Designing a nanobody against calerythrin

Target, calerythrin: MDLVAKKLARRFQAWDYDGNGVIEQVDFIRRARRLAVGLGYAIGSPEHQVVHETLVHQWDSLATAADTDDNGKITEPEYVAAFTSLIVDHPEAFEELYAPLIRLTMHLADADGDGRLDRAEWLNWATGYLGQSADEASTSFDLLDHNGDGHVTTEEALNGIREFYLGTDPAADANLLLGSLD

Starting nanobody, numbered sequentially along the chain: QVQLVESGGGLVQAGDSLRVSCAGSGFTFNILFDGWFRQAPGKEREFVASILDDGFTIYADSVRGRFTISRDNAESMMYLQMNSLKPEDTAVYYCAALRVKPPSLKPRDGSFYWGQGTQVTVSS

The predicted pose of the binder on its target:
């Protein structure tokens, strides 16, 4: 549990924009706007609306599992427990709930439509969707670009994200997707 | 040549049901994203529902639980079943399908093919 709990706590910190110890629906809405703008889409565009509904859907699923007093705020312990119950204990739910949304948002980031993201496209997507800093996004690109050809395929990225959330191998490169766990 | 054609709109009473359809040609539904948007007079076009290539569905909050999107790939059809209609659902309904992007497609070029729209009017 230590590794998985550390990874989920790190993911919570990526959502918790102002560092106040809770995440709320507005954090997901704000992230969706940032992602769309970072990809070059206008606020209110159909693309922004799709990304918005995608992230609000993720918030709704999480809040249903985590927000036991229905106050619209989720603490880090609540996040870790809820995500464990929703995804870690039911890994098929990752494929049903998260994987399609990742594929869709990466397609919107893929400017030339070749099923791969170059470094610039990855930085736009990863800083928006994953909440990475630019340095973290550059590092994660290098970790995911296994063959060094300057591209990360949608499936390579999805596998890395899956391993980050569900993997138990302490040596896996995907553990560093959001920087050091320490 | 991609073409999307909506049909099935009309005038109904609040509380009624209506199904709108989208016929596609020049592509196969089931690529990454097919969906519905709507535009009320004087308002911006807004997302309604989508269905992704693996069948995953997403709905706007305002229609969740009342509308159901579905797709028939063999017939190149997409549907939106609209139940418990409200006057606020009055709009032109547009189907949309995600474009396969050519190199250097810019954001202002848009990501979607669009139909011409079908009017749905819900009276009190």
């Amino acid at each position: 549990m230590d590794l998985v709990a550390k990874k989920l706590a790190r993911r919570f910190q990526a959502w918790d924009y102002d560092g106040n110890g809770v995440i709320e629906q507005v954090d997901f809405i704000r992230r969706a706007r940032r992602l769309a703008v970072g990809l070059g889409y206008a606020i209110g565009s159909p693309e922004h609306q799709v990304v918005h509904e995608t992230l609000v859907h993720q918030w709704d699923s999480l809040a249903t599992a985590a927000d036991t007093d229905d106050n619209g705020k989720i603490t880090e312990p609540e996040y870790v427990a809820a995500f464990t119950s929703l995804i870690v204990d039911h890994p098929e739910a990752f494929e049903e709930l998260y994987a399609p949304l990742i594929r869709l948002t990466m397609h919107l980031a893929d400017a030339d439509g070749d099923g791969r993201l170059d470094r610039a496209e990855w930085l736009n997507w990863a800083t928006g969707y994953l909440g990475q800093s630019a340095d973290e996004a550059s590092t994660s690109f290098d970790l995911l670009d296994h063959n060094g050809d300057g591209h990360v395929t949608t499936e390579e990225a999805l596998n890395g994200i899956r391993e980050f959330y569900l993997g138990t191998d302490p040596a896996a490169d995907a553990n560093l997707l959001l920087g050091s766990l320490d | 040549q991609v073409q999307l054609v909506e049909s099935g709109g009309g005038l109904v009473q609040a509380g009624d049901s209506l199904r709108v359809s989208c016929a596609g040609s020049g592509f196969t539904f089931n690529i990454l994203f097919d969906g519905w948007f709507r535009q009320a007079p004087g308002k911006e076009r807004e997302f309604v529902a989508s269905i992704l290539d693996d069948g995953f569905t997403i709905y706007a909050d305002s229609v969740r639980g009342r509308f159901t999107i579905s797709r028939d790939n063999a017939e190149s059809m997409m549907y939106l079943q609209m139940n418990s209609l409200k006057p606020e659902d009055t709009a032109v309904y547009y189907c949309a399908a995600l474009r396969v992007k050519p190199p250097s497609l810019k954001p202002r070029d848009g990501s979607f093919y669009w139909g011409q729209g079908t009017q749905v009017t819900v009276s009190s």

All structures and binding outcomes described here were computed, and none was measured.

Trial 1. With F112P, predicted affinity fell sharply. Phe112 in the nanobody's CDR3 had packed against Pro46 and Glu47 on a target helix, and the variant could not be placed reliably on the target. Proline removes the aromatic ring and constrains the backbone, and either change could have cost this contact.

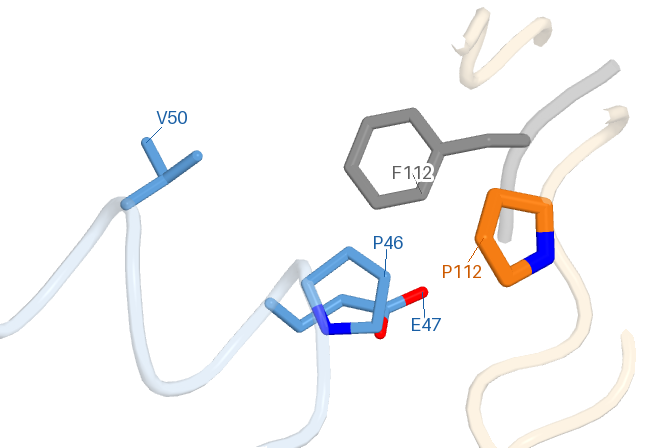
F112P beside target Pro46, Glu47 and Val50, with the old side chain gray, the new one orange and the target blue, as in all the close-ups. These views use one predicted model apiece and draw its polar contacts as dashes; a bond that most other predictions lack is treated as absent in the text.

Trial 2. G110R lowered predicted affinity steeply. Gly110 in CDR3 had only grazed target Glu47, and no dependable binding pose emerged with arginine. Although a positive charge might seem suited to glutamate, this spot may lack room for a long side chain or need glycine's flexibility.

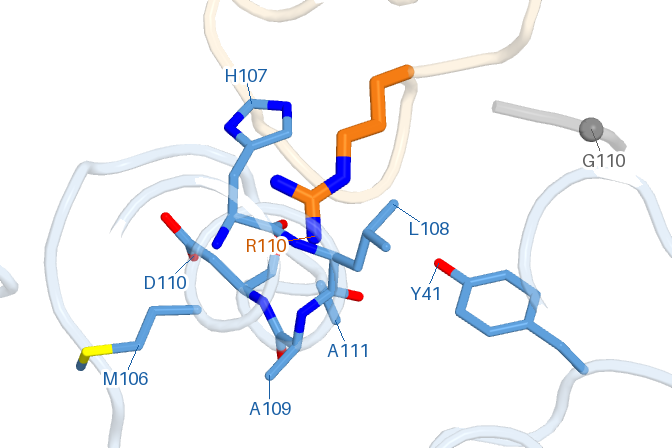
G110R, overlaid on the parent's pose, with target Tyr41 and the stretch from Met106 to Ala111.

Trial 3. L98F+P103G produced a large fall in predicted affinity. In CDR3, Leu98 had packed against target His107, while Pro103 had brushed target Asp112. The variant's pose was uncertain. A bulkier ring at 98 or a looser loop at 103 could have been responsible.

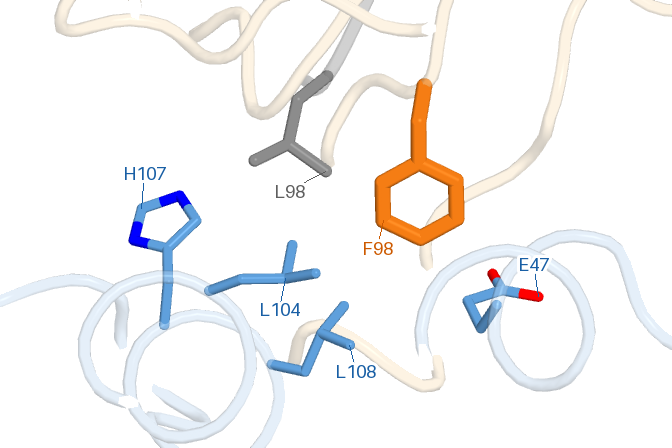
L98F with target Glu47, Leu104, His107 and Leu108.

Trial 4. Predicted affinity dropped far below the parent's with P102Y. Pro102 in CDR3 had made only marginal contact with Asp112 in a target loop, yet tyrosine left no reliable pose. So small a contact does not explain the loss; proline may have been shaping CDR3.

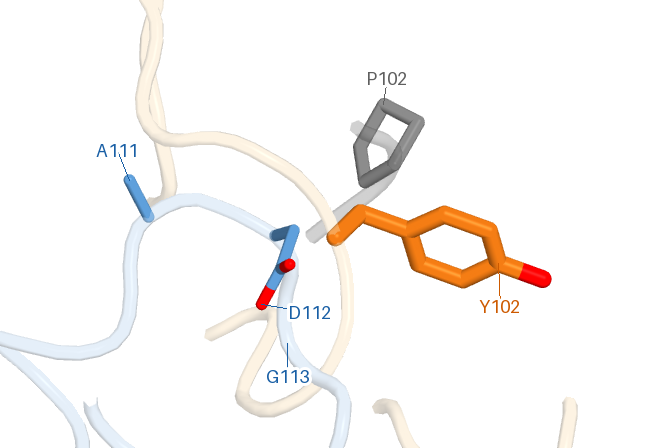
P102Y with target Ala111, Asp112 and Gly113.

Trial 5. F56L+T57K raised predicted affinity greatly. In CDR2, Leu56 kept the phenylalanine's packing on target His57, Pro100 and Leu101 but gave up Glu96 and Leu97. Lys57 grazed target His57, whereas threonine had made no lasting contact. Elsewhere, nanobody Ile58 traded target Leu101 for His57, Arg99 gained a backbone hydrogen bond to target His107, and Phe112 replaced Phe47 against target Val50. The smaller leucine may have let the nanobody settle differently, though neither mutation was tested alone. This design became the parent.

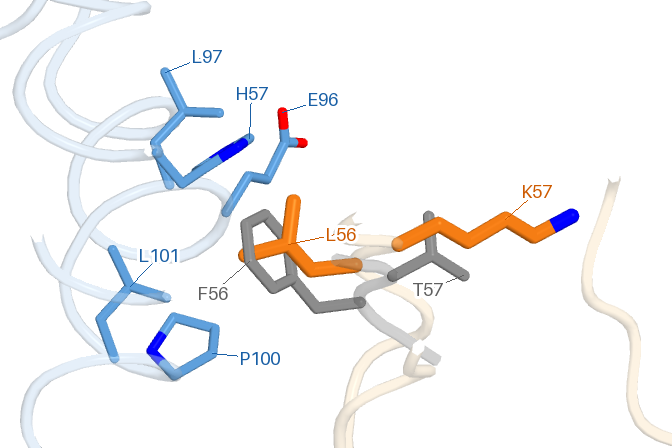
F56L+T57K with target His57, Glu96, Leu97, Pro100 and Leu101.

Trial 6. K106N+G110V brought predicted affinity down sharply. In CDR3, Asn106 lost the lysine's light touch on target Ala111, and Val110 brushed target Leu108 and Ala111 instead of Glu47. Nanobody Leu98 gained packing on target Leu108, but neighboring the mutated site, Ser111 lost its hydrogen bonds to target Glu47. As with arginine, a side chain at 110 may have disturbed this part of the loop.

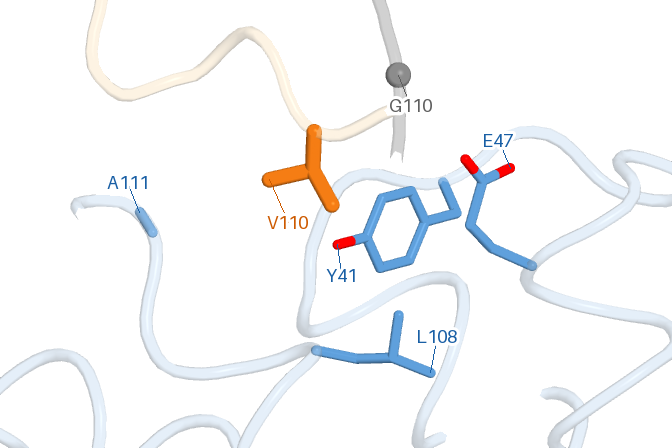
G110V with target Tyr41, Glu47, Leu108 and Ala111.

Trial 7. For I58T+K101R, predicted affinity fell a long way. Ile58 in CDR2 had packed on target Glu53, Thr54 and His57, whereas the smaller, polar threonine merely skimmed Thr54. In CDR3, Arg101 kept neither the lysine's hydrogen bond to the backbone of target Asp110 nor its packing on Gly113. Nanobody Arg64 also lost a salt bridge to target Asp60. Both mutated sites shed contacts, so the cause could lie with either.

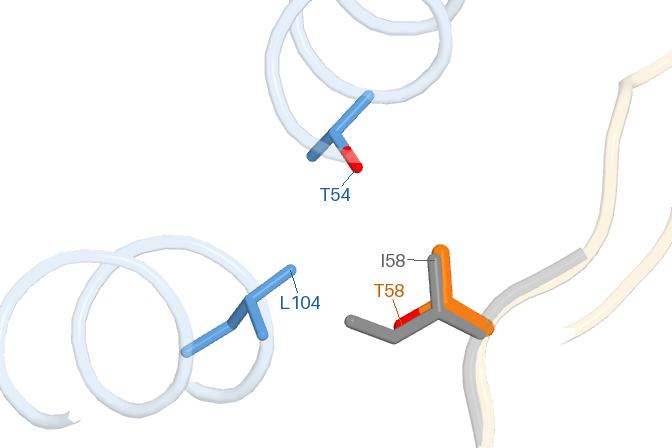
I58T with target Thr54 and Leu104, the parent overlaid on the new pose.

Trial 8. Y59F+S111F led to a steep decline in predicted affinity. Position 59 in CDR2 grazed target Glu53 both before and after. In CDR3, Phe111 kept the backbone hydrogen bond to target Glu47 and gained packing on Tyr41, His107 and Leu108, but lost serine's side-chain bond to Glu47. The added packing apparently could not replace a small hydroxyl donor next to that carboxylate.

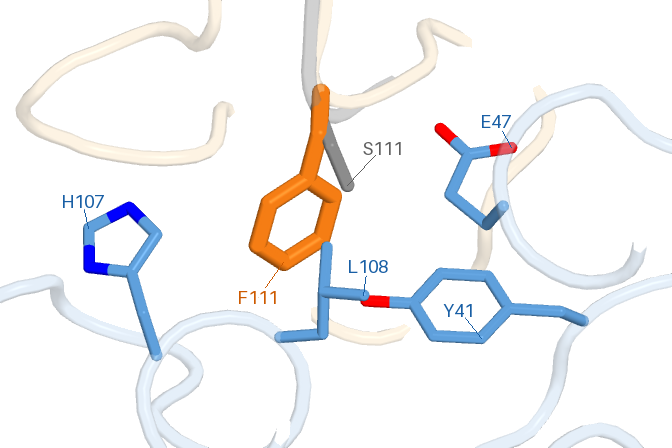
S111F with target Tyr41, Glu47, His107 and Leu108.

Trial 9. L98F+S111D left predicted affinity far lower. The parent's Leu98 had packed on target His107 and its Ser111 had hydrogen-bonded to target Glu47; the variant had no trustworthy pose. Aspartate would put a negative charge beside Glu47, a plausible source of repulsion, but L98F had also been part of the loss in trial 3.

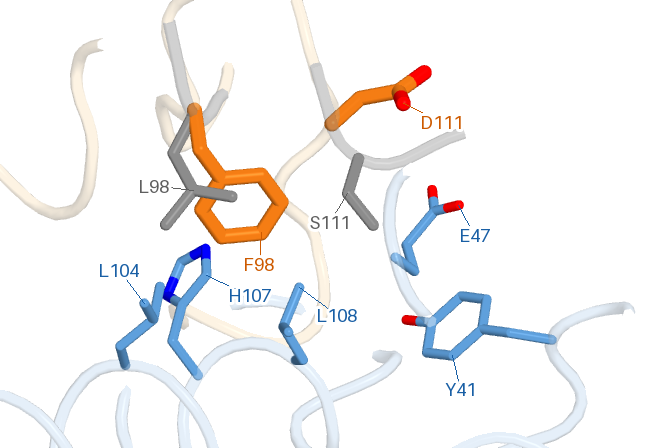
L98F+S111D, overlaid on the parent's pose, with target Tyr41, Glu47, Leu104, His107 and Leu108.

Trial 10. Under R99Q+K106Y, predicted affinity fell heavily. Both sites lie in CDR3. Gln99 preserved the backbone hydrogen bond to target His107. Tyr106 packed on and hydrogen-bonded to that histidine, where lysine had only brushed target Ala111. These contacts look favorable and do not account for the fall.

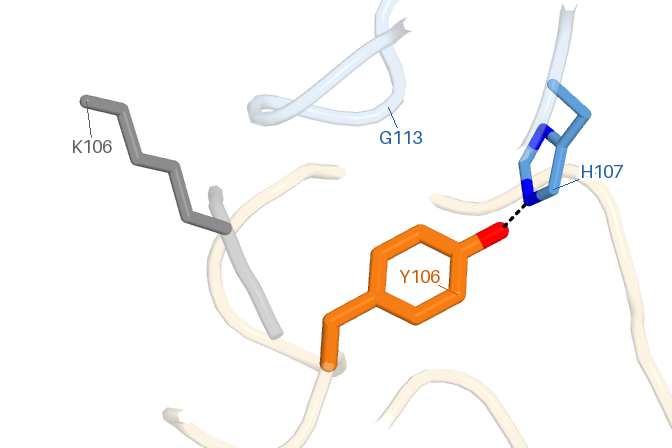
K106Y with target His107 and Gly113, the parent overlaid on the new pose.

Trial 11. F33D+L52E caused a large drop in predicted affinity. Phe33 in CDR1 had packed on target Val50 and Leu104, and Leu52 in CDR2 on target Pro100 and Leu104. The variant found no convincing pose, probably because carboxylates are costly to bury against such a nonpolar helical surface.

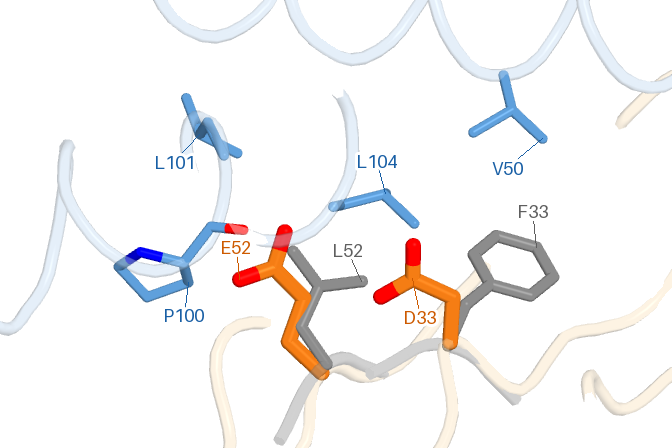
F33D+L52E, overlaid on the parent's pose, with target Val50, Pro100, Leu101 and Leu104.

Trial 12. With I58V, predicted affinity rose. Valine, shorter by a carbon, retained the CDR2 packing on target Glu53, Thr54 and His57. Nanobody Leu98 gained target Leu104, and Phe47 took Val50 back from Phe112, while Leu56 lost target His57 and Arg99 lost its bond to His107. Valine resembles the threonine of trial 7 in size, which suggests that this site suits a compact side chain provided it is nonpolar. The mutation was carried forward.

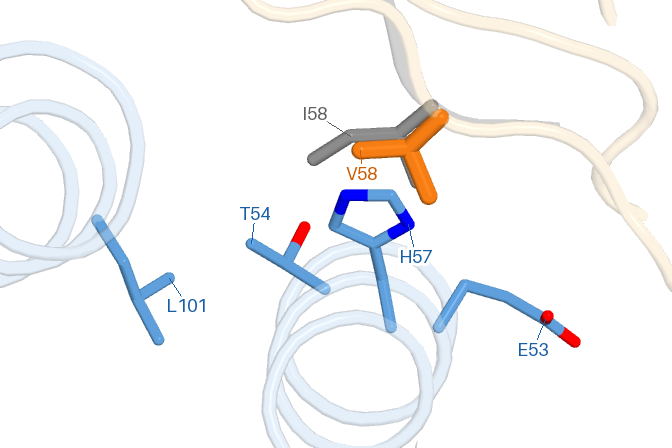
I58V with target Glu53, Thr54, His57 and Leu101.

Trial 13. S104D+G110A lowered predicted affinity. In CDR3, Ser104 had brushed target Asp112, while aspartate made no lasting contact, perhaps through charge repulsion. Ala110 grazed target Glu47 just as glycine had. Nanobody Arg99 regained its bond to target His107, but Val58 lost target Thr54. Either mutation could be responsible, though the result fits the earlier losses on replacing Gly110.

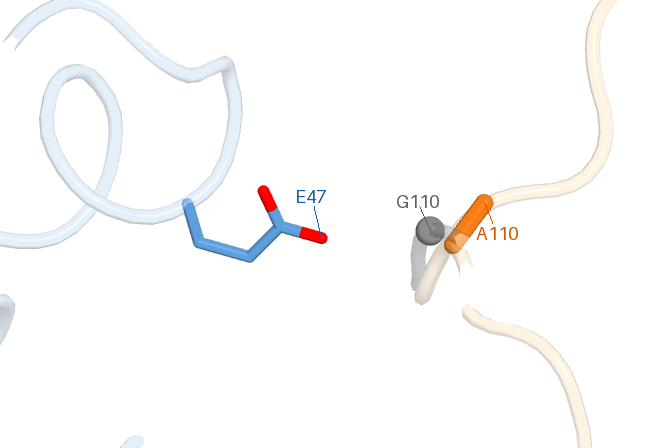
G110A with target Glu47.

Trial 14. Predicted affinity fell sharply with V58A+L105I. Val58 in CDR2 had packed on target Glu53, Thr54 and His57, and Leu105 in CDR3 had lightly touched target Ala111. The variant's placement was unreliable. Alanine may be too short to reach the helix, or isoleucine's branching near the backbone may have strained CDR3.

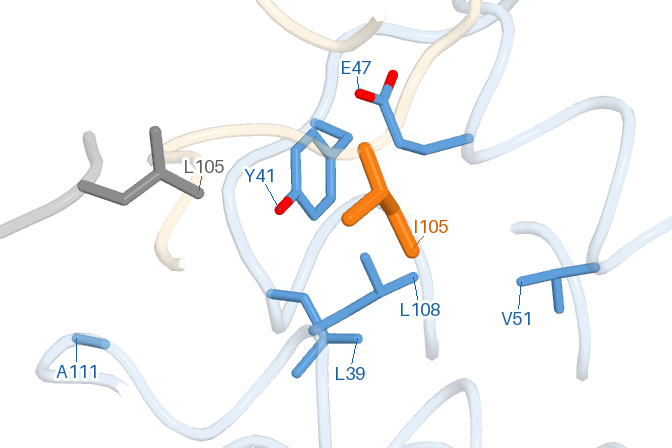
L105I, overlaid on the parent's pose, with target Leu39, Tyr41, Glu47, Val51, Leu108 and Ala111.

Trial 15. L98V+F112Y sent predicted affinity steeply down. In CDR3, Leu98 had packed on target Leu104 and His107, and Phe112 on target Pro46 and Glu47. Despite the conservative substitutions, no dependable pose remained. Valine's shorter reach or tyrosine's added hydroxyl may have spoiled a close fit.

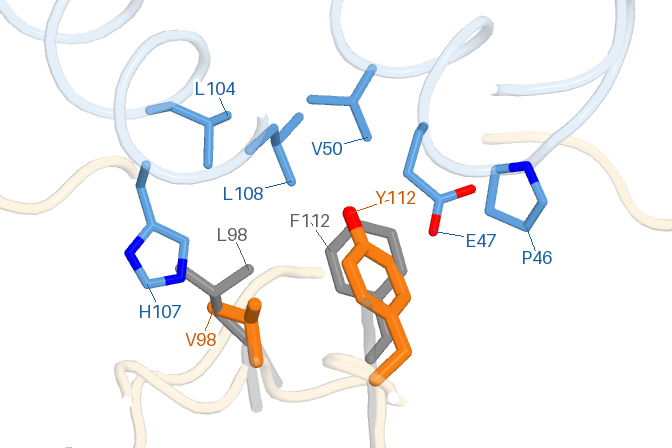
L98V+F112Y, overlaid on the parent's pose, with target Pro46, Glu47, Val50, Leu104, His107 and Leu108.

Trial 16. V100A+S104K raised predicted affinity. In CDR3, Ala100 grazed target His107, where valine had made no lasting contact, and Lys104 lost serine's touch on target Asp112. Nanobody Pro102 gained packing on His107 and Arg99 recovered its backbone bond to it, while Lys101 lost hydrogen bonds to the target backbone at His107 and Asp110. Alanine may have let the loop lie closer, and lysine may suit the nearby acidic loop better than aspartate did, though it formed no salt bridge. Their effects were not separated, and both entered the parent.

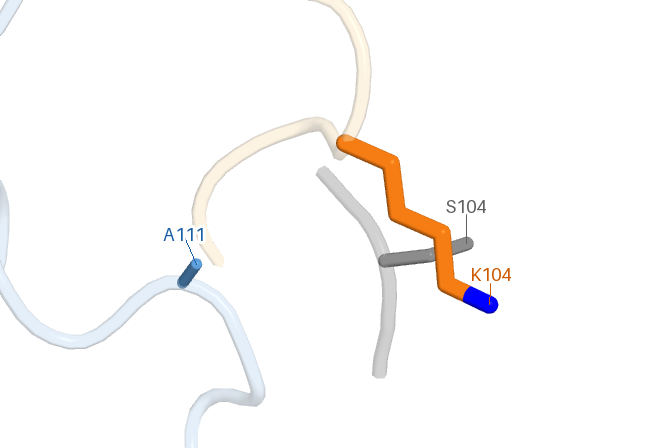
S104K with target Ala111.

Trial 17. D54G+R99Y left predicted affinity essentially unchanged. Gly54 in CDR2 lost the aspartate's faint contacts with target Glu95, Glu96 and Pro100. Tyr99 in CDR3 kept the hydrogen bond to target His107, which uses the nanobody's backbone and so need not depend on the side chain. Nanobody Leu32, Phe33 and Asp53 each lost some packing, perhaps offset by removing an acid near the target's glutamates. The parent was retained.

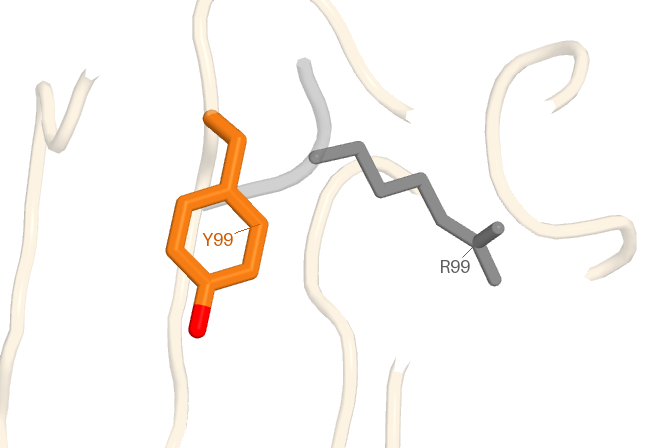
R99Y, with the parent overlaid on the new pose and no target residue near enough to draw.

Trial 18. L98Q+K106G gave a large fall in predicted affinity. In CDR3, Leu98 had packed on target Leu104 and His107, while Lys106 had by now come to pack on target Tyr41 and hydrogen-bond to the backbone of Leu108. The variant could not be positioned with confidence. Glutamine puts a polar group on a nonpolar contact and glycine removes the lysine side chain entirely, so either could have contributed.

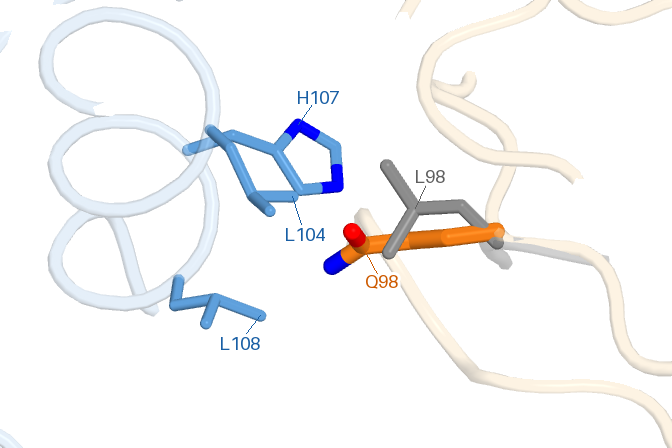
L98Q, overlaid on the parent's pose, with target Leu104, His107 and Leu108.

The best design was that of trial 16, carrying F56L+T57K+I58V+V100A+S104K. Its predicted affinity was far above that of the starting nanobody, and its interface was modelled with confidence.

Final nanobody: QVQLVESGGGLVQAGDSLRVSCAGSGFTFNILFDGWFRQAPGKEREFVASILDDGLKVYADSVRGRFTISRDNAESMMYLQMNSLKPEDTAVYYCAALRAKPPKLKPRDGSFYWGQGTQVTVSS

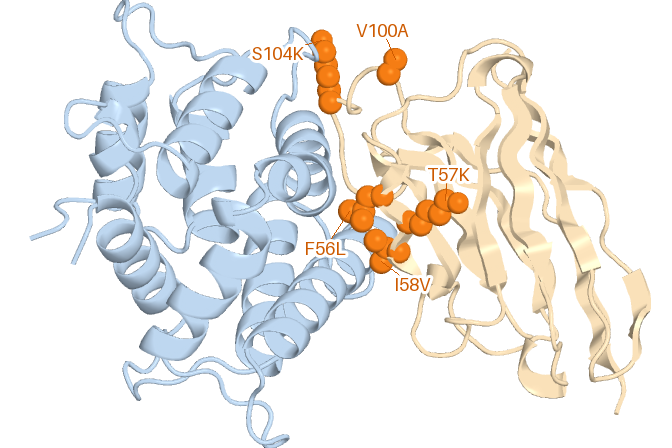
The whole final complex, with the target pale blue, the nanobody pale orange and the side chains that differ from the start shown as orange spheres.

On calerythrin, the predictions favored closely fitted nonpolar side chains against the helices. Nanobody Phe33 covered target Val50 and Leu104, Leu52 and Leu56 met target Pro100, and Leu98 lay on target Leu104 and His107. At nanobody position 58, facing target Glu53, Thr54 and His57, valine was preferred to isoleucine. Phe112 packed on target Pro46 and Glu47, beside the unmutated framework residues Phe37, Phe47 and Trp114, which together covered target Pro46, Gln49, Val50 and Glu53.

Among polar contacts, the predictions favored a small hydrogen-bond donor, Ser111, facing target Tyr41 and Glu47. The final model also had Lys106 against target Tyr41 and the Leu108 backbone, and a salt bridge from Asp53 to target Arg103. In CDR3, Gly110 and Pro102 were best kept, and the pair Ala100 and Lys104 was preferred.

The predictions argued against acids on the nonpolar patch or next to target Glu47 and Asp112, against any side chain at nanobody position 110, and against threonine or alanine at 58. Every variant that replaced Leu98, Lys106, Ser111 or Phe112 also fared much worse. Most of this evidence came from paired mutations, so it is firmest for Val58, Pro102, Gly110 and Phe112, where single changes were tested.